Editing a nanobody against a DsrE family protein from Ferroglobus

The target was a DsrE family protein from Ferroglobus: MKNVSVIFHSGSYDRVHHGLSIALSALLMGGKAKLYFTHASLKYVKKGVKPSEKIVVEGDEYYAERYVSSVEEGHVEKLEEMIRYCKEVGAEIYACPASMAMLNISRDELIDEVDEVIGLSDFINRSKDFDLIFI

The binder began as this nanobody: QVQLQESGGGLVQAGGSLRLSCAASRSNLIFANLNWYRQPPGMQRELVATITRGGNINYADSVKGRFTISRDRARNTVYLQMNSLKPEDTGVYYCNANRYFKFIGYDLDYWGQGTQVTVSS

Here is the predicted structure of the unmutated complex.
Amino acid sequence: MKNVSVIFHSGSYDRVHHGLSIALSALLMGGKAKLYFTHASLKYVKKGVKPSEKIVVEGDEYYAERYVSSVEEGHVEKLEEMIRYCKEVGAEIYACPASMAMLNISRDELIDEVDEVIGLSDFINRSKDFDLIFI
Amino acid sequence: QVQLQESGGGLVQAGGSLRLSCAASRSNLIFANLNWYRQPPGMQRELVATITRGGNINYADSVKGRFTISRDRARNTVYLQMNSLKPEDTGVYYCNANRYFKFIGYDLDYWGQGTQVTVSS
Repeated sequence: MKNVSVIFHSGSYDRVHHGLSIALSALLMGGKAKLYFTHASLKYVKKGVKPSEKIVVEGDEYYAERYVSSVEEGHVEKLEEMIRYCKEVGAEIYACPASMAMLNISRDELIDEVDEVIGLSDFINRSKDFDLIFI
Repeated sequence: QVQLQESGGGLVQAGGSLRLSCAASRSNLIFANLNWYRQPPGMQRELVATITRGGNINYADSVKGRFTISRDRARNTVYLQMNSLKPEDTGVYYCNANRYFKFIGYDLDYWGQGTQVTVSS
């Protein structure tokens, strides 16, 4: 049984999507997952425009084009649906208040799937005996 | 882990009705297809009814117009209403939730233990 804690730092759609894929895999196999959104990744837990409607992929231009095409062709689940799936199967989802302050994001602007706004040290303490993954 | 448990089976006269229930241990089946199968005596398991994850409902030809599949989100339960029962409907009825997640290579496939339905003439 695999228990994972994923700290999201990246604003790149493909990286955040893969972190959610790791979490969903752990959850579906009977493990636990804790998700912590920080820095540029906070845009993925804001209310408003769905992530799949404005896909940003950092890095190699050819790779980015192929990735966007793959999402549009339905080969990759939409990121906002991945968040909902993780939550449905028991993920705990948290957001970083320092990052929210930096980006002028208030608690009422976060999607309902976010359980709590907690600091990094609190998240690390809750992640005792979890495998910690930085993305 | 999701567990499925059927109930409502039993012995009934031809022409009668039964309502099967399938309870899930978690409220997290929204992303799966929900199915009822049956296994008649000495035969292979066969699909009876489906609610797809998109909400589409399909029935086997042998039960159309007699059986109704439904779900109750508040009770996290799937039902099979079986009317105008025939001896041919005799068998063990199974609840199933399935979906293949190709992007992670995971085959979600949960089954209940089954409930016996016997239709006497």

The site was mostly helical. The binder's CDR1 loop lay against target Tyr85, Glu88 and Val89, while CDR3 covered a largely hydrophobic patch of target Ser21, Leu24, Leu28 and Met29 and reached Glu77 and Tyr85. I'll number each chain sequentially, without an antibody scheme. Nothing was measured in a lab: every structure and outcome was computed.

The first variant changed leucine 29 to asparagine in CDR1 and phenylalanine 103 to alanine in CDR3. In the prediction, this appeared to improve binding. Asn29 only grazed target Glu88. Phe103 had skimmed the surface, whereas Ala103 settled against target Val76 and Met82, its backbone hydrogen bonding to target Glu77. Binder Arg53 gained a salt bridge as Arg99 lost one. Neither edit could be credited alone, and both entered the baseline, the best design so far.

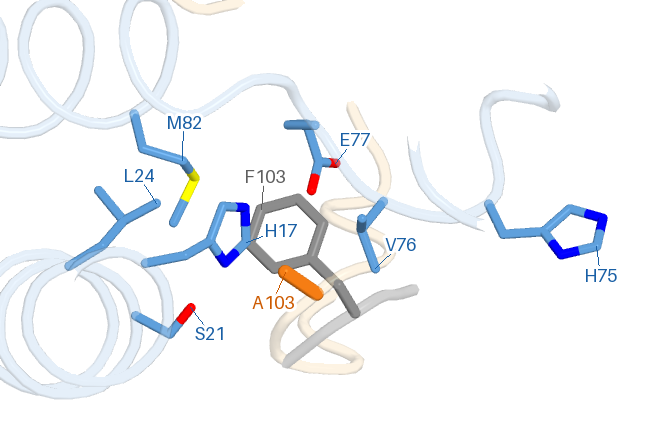
Phenylalanine 103 to alanine near target Val76, Glu77 and Met82, with the old side chain gray, the new one orange and target residues blue. These views use one predicted model apiece and draw its polar contacts as dashes; a bond that most other predictions lack is treated as absent in the text.

Next came serine 27 to tyrosine, asparagine 28 to leucine, alanine 32 to glutamate and tyrosine 100 to phenylalanine. When these were modeled, the complex was stabilized. Ser27 had brushed target Glu88, while Tyr27 rested its ring on target Val89. The other edited residues gained no contacts, making that hydrophobic contact a plausible but unproven explanation. All four were kept.

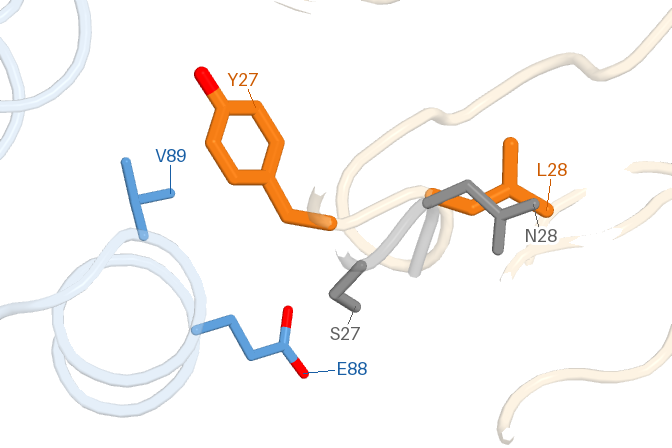
Serine 27 to tyrosine and asparagine 28 to leucine, with target Glu88 and Val89.

For tyrosine 27 to lysine, predicted affinity probably sank below the baseline's. Lysine lost the contact with target Val89 and found no steady replacement, suggesting that a ring suited this nonpolar spot better than a flexible, charged chain. Tyrosine stayed.

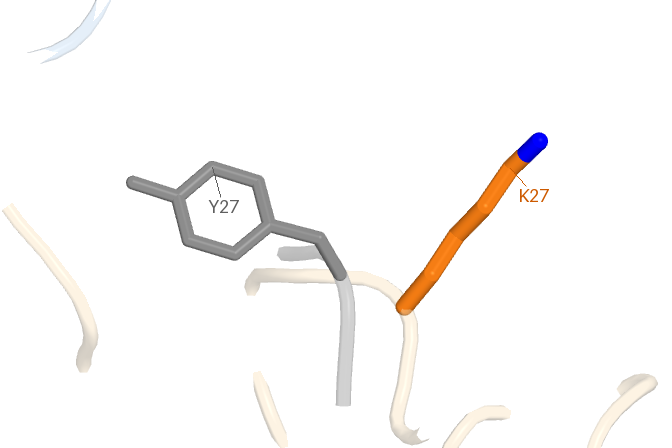
Tyrosine 27 to lysine, with the old binder laid onto the new pose.

With isoleucine 30 to asparagine and tyrosine 106 to phenylalanine, computed binding came out far weaker. Phe106 still covered target Leu28 and Met29, but Asn30 kept only target Glu88, giving up Val89. I suspect the loss of hydrophobic surface at binder position 30, though the missing tyrosine hydroxyl may have contributed. Both edits were dropped.

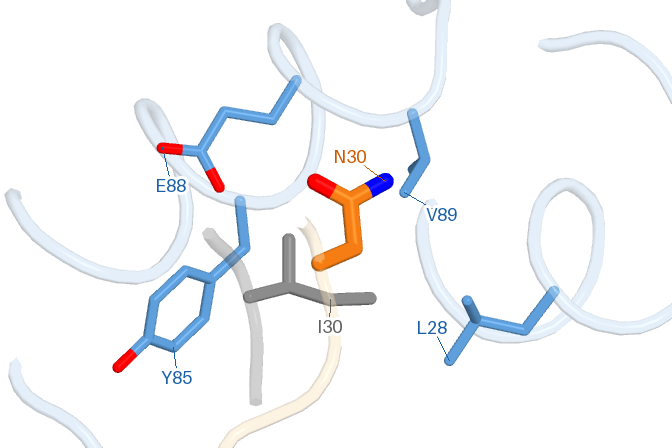
Isoleucine 30 to asparagine, with target Tyr85, Glu88 and Val89.

If I had to sum up the prediction for phenylalanine 100 to glutamine with phenylalanine 101 to valine, it'd be far worse. Binder position 100 grazed target Glu77 either way. But Phe101 had spanned target Leu24, Leu28, Glu77 and Tyr85, and valine, presumably too short, scarcely reached Leu24 and Glu77. The baseline stood.

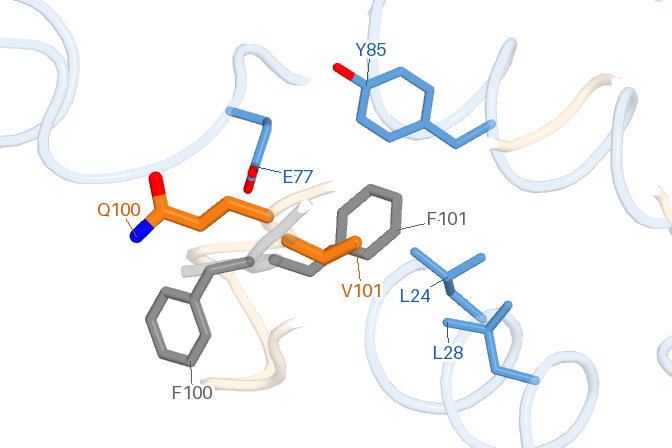
Phenylalanine 100 to glutamine and phenylalanine 101 to valine, with target Leu24, Leu28, Glu77 and Tyr85.

The variant with phenylalanine 101 to leucine and lysine 102 to arginine was predicted to engage the target less strongly than the baseline. Arginine reproduced lysine's contacts with target Gly74, His75 and Glu77. Leu101, however, retained only target Glu77, suggesting that being hydrophobic was not enough without the ring's breadth. Neither was kept.

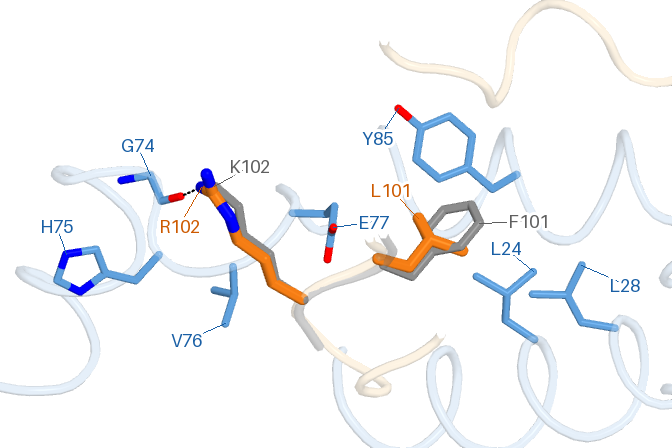
Phenylalanine 101 to leucine and lysine 102 to arginine, with target Leu24, Leu28, Gly74, His75, Glu77 and Tyr85.

In the model, arginine 99 to histidine with alanine 103 to phenylalanine appeared to leave binding no better or worse. His99 stayed against target Tyr85 but lost arginine's hydrogen bond. Phe103 kept the backbone bond to target Glu77 and added contacts with target His17, His18 and Ser21. So a large residue could fit here, although the two edits may have offset each other. The baseline was unchanged.

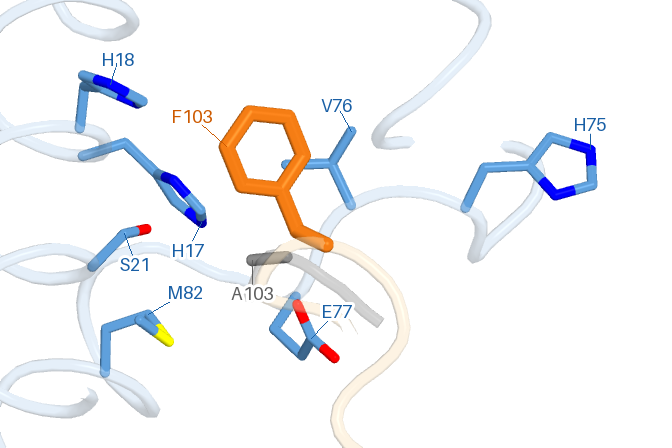
Alanine 103 to phenylalanine, with target His17, His18, Ser21, Val76 and Glu77.

When tyrosine 27 to tryptophan, phenylalanine 100 to leucine, alanine 103 to threonine and tyrosine 106 to lysine were modeled together, the complex was greatly destabilized. Trp27 added target Leu28, and Leu100 remained peripheral. Thr103 traded target Val76 for His17 and another hydrogen bond to Glu77, while Lys106 lost target Met29. Putting a charge on that hydrophobic patch may have been costly, but no edit was isolated, and none was kept.

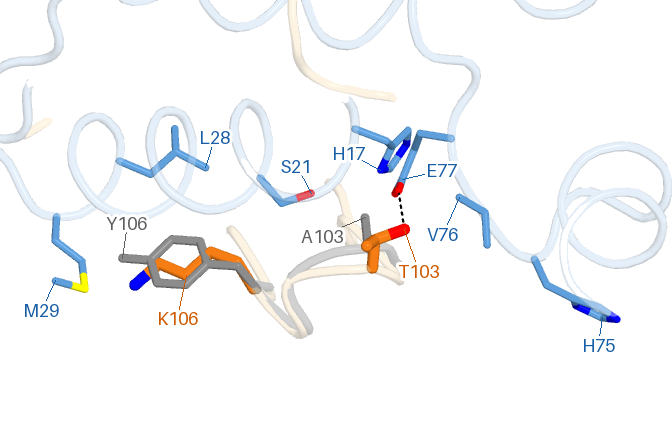
Alanine 103 to threonine and tyrosine 106 to lysine, with target His17, Leu28, Met29, Val76 and Glu77.

For isoleucine 30 to glutamine, expected affinity probably fell far below the baseline's. Glutamine still touched target Val89 but no longer Glu88, and binder Phe101 slipped off target Glu77. Together with the asparagine variant, this suggested that a polar amide was a poor substitute for a branched hydrocarbon against this helix. Isoleucine remained.

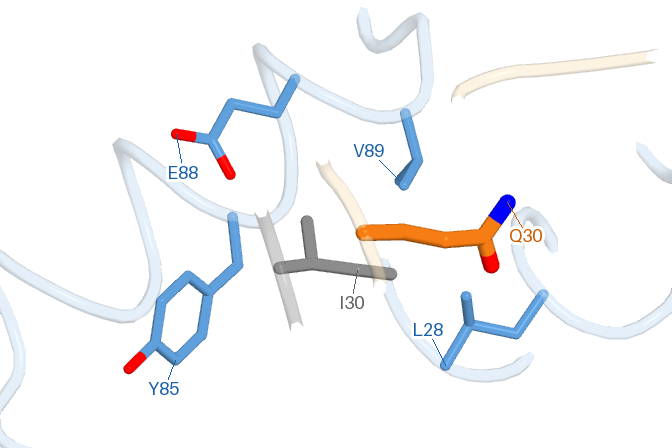
Isoleucine 30 to glutamine, with target Tyr85, Glu88 and Val89.

With leucine 108 to glutamine, in CDR3, predicted binding came out weaker. Both side chains only brushed target Leu28, but binder Tyr106 lost its contact with target Met29. The leucine, which was retained, may have helped position that nearby ring.

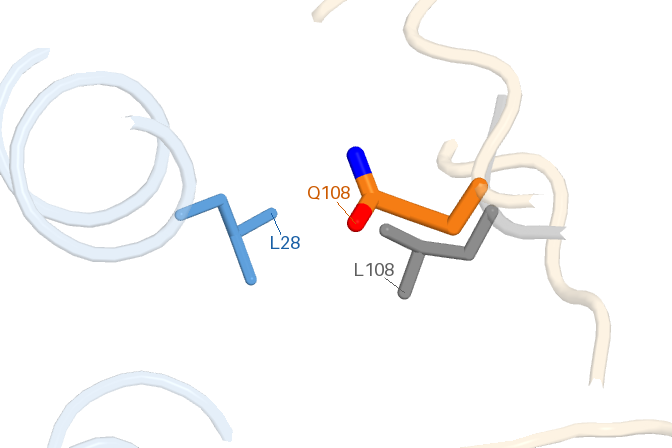
Leucine 108 to glutamine, with target Leu28.

Put briefly, the prediction for phenylalanine 101 to glutamine was far worse. The ring had bridged target Leu24, Leu28, Glu77 and Tyr85, and without it the binder could not be placed reliably. That left no new contacts to interpret, but this single edit supported the ring's importance. Phenylalanine stayed.

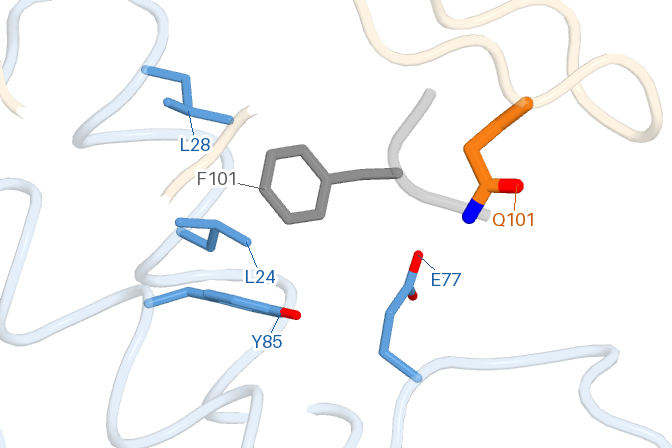
Phenylalanine 101 to glutamine, laid onto the earlier design's pose, with target Leu24, Leu28, Glu77 and Tyr85.

The arginine 99 to glycine variant engaged the target more strongly than the baseline in the model. Arginine had leaned on target Tyr85 and hydrogen bonded to it; glycine made no lasting contact. However, CDR1 gained: Arg26 bonded to the backbone of target Val89, Tyr27 reached target Glu88, and Ile30 met target Tyr85. Removing a bulky side chain perhaps let that loop settle. This became the baseline.

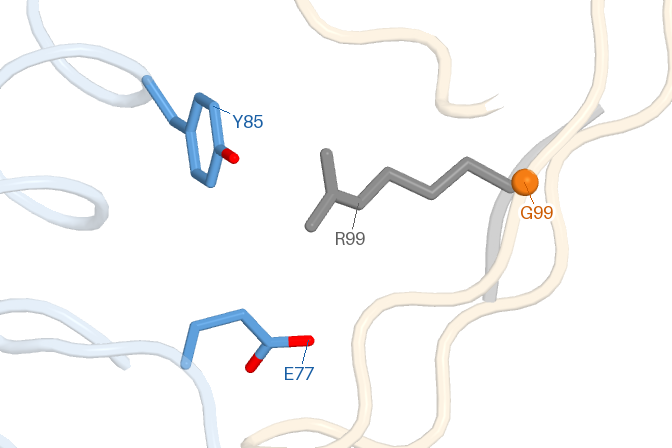
Arginine 99 to glycine, with target Glu77 and Tyr85.

Another variant combined asparagine 29 to arginine, glutamate 32 to glutamine, glycine 54 to aspartate and tyrosine 106 to leucine. As modeled, it appeared to bind less well. Arg29 gained a salt bridge with target Glu88, and binder positions 32 and 54 still made no steady contact. Leu106 touched target Leu28 but lost the hydrogen bond to its backbone and the contact with target Met29. Those losses may have outweighed the new charge pair, and the edits were discarded.

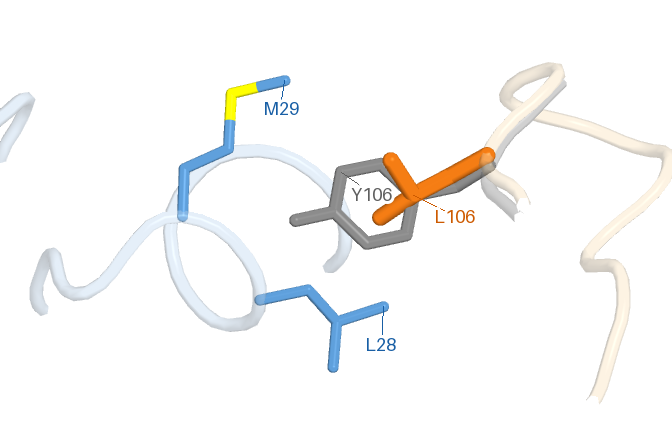
Tyrosine 106 to leucine, with target Leu28 and Met29.

When isoleucine 57 to threonine was modeled, the complex was essentially unaffected. Neither residue at this CDR2 position made steady contact with the target, which probably explained the tolerance. The edit was not adopted.

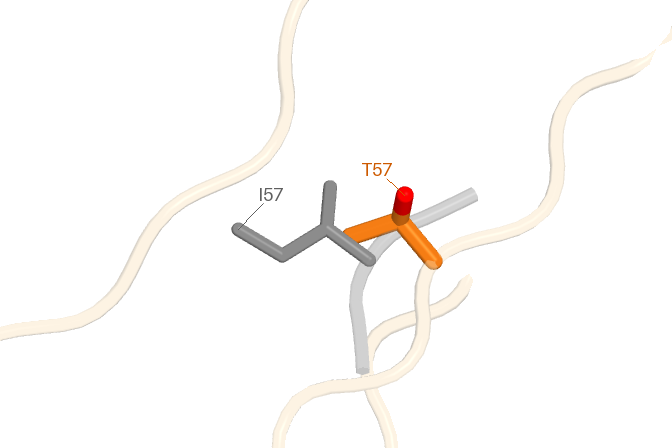
Isoleucine 57 to threonine in the binder.

For arginine 53 to lysine, also in CDR2, predicted affinity probably stayed level with the baseline's. Both long, positive side chains lay against target Tyr85 and hydrogen bonded to it, so they seemed interchangeable. Arginine was retained.

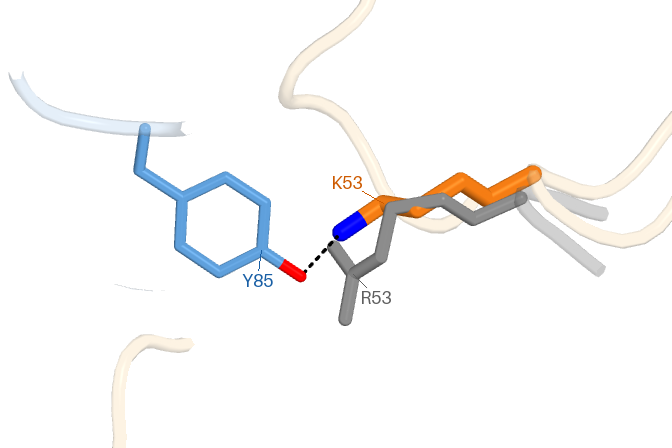
Arginine 53 to lysine, with target Tyr85.

With leucine 28 to histidine, phenylalanine 100 to tryptophan, alanine 103 to glycine and tyrosine 106 to asparagine, computed binding came out far weaker. No trustworthy arrangement of the complex emerged, so new contacts could not explain why. Of the residues replaced, Ala103 and Tyr106 had made the firm contacts, making their loss the likelier cause. The baseline held.

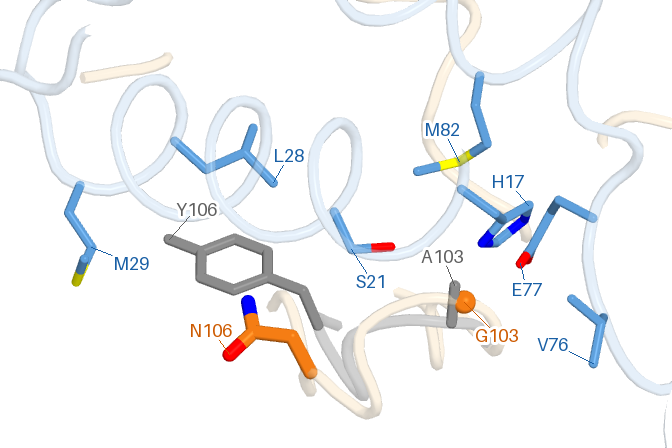
Alanine 103 to glycine and tyrosine 106 to asparagine, with target Leu28, Met29, Val76 and Glu77.

The best design overall was therefore the arginine 99 to glycine variant, which also carried Tyr27, Leu28, Asn29, Glu32, Phe100 and Ala103. It was predicted to bind far better than the start, with moderate confidence in its interface. Its sequence was: QVQLQESGGGLVQAGGSLRLSCAASRYLNIFENLNWYRQPPGMQRELVATITRGGNINYADSVKGRFTISRDRARNTVYLQMNSLKPEDTGVYYCNANGFFKAIGYDLDYWGQGTQVTVSS

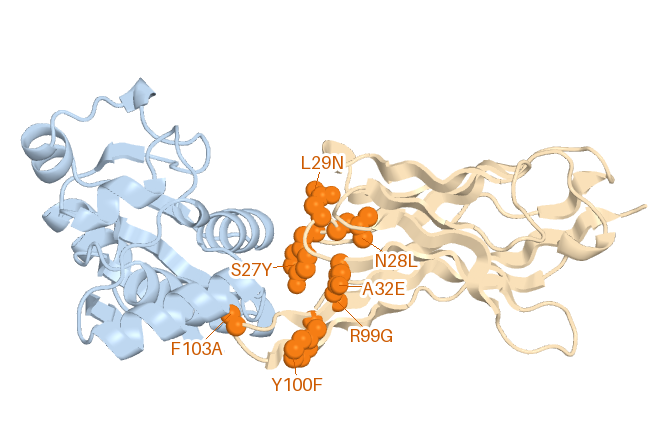
The whole final complex, with the target pale blue, the binder pale orange and side chains that differ from the start as orange spheres.

So what did this target want? In CDR3, the predictions favored aromatic rings on the hydrophobic patch: Phe101 across target Leu24, Leu28 and Tyr85, and probably Tyr106 on target Leu28 and Met29, supported by the binder's nonpolar Ile104 and Leu108. Binder positions 102 and 103 held target Glu77 through their backbones and seemed to allow some side chain variety. In CDR1, the predictions favored a ring at 27 and isoleucine at 30, beside target Glu88 and Val89. They also preferred glycine to arginine at binder position 99, and accepted arginine or lysine at 53. What they argued against was shrinking the ring at 101 or putting polar or charged side chains at binder positions 27, 30, 101, 108 and, less certainly, in place of the ring at 106.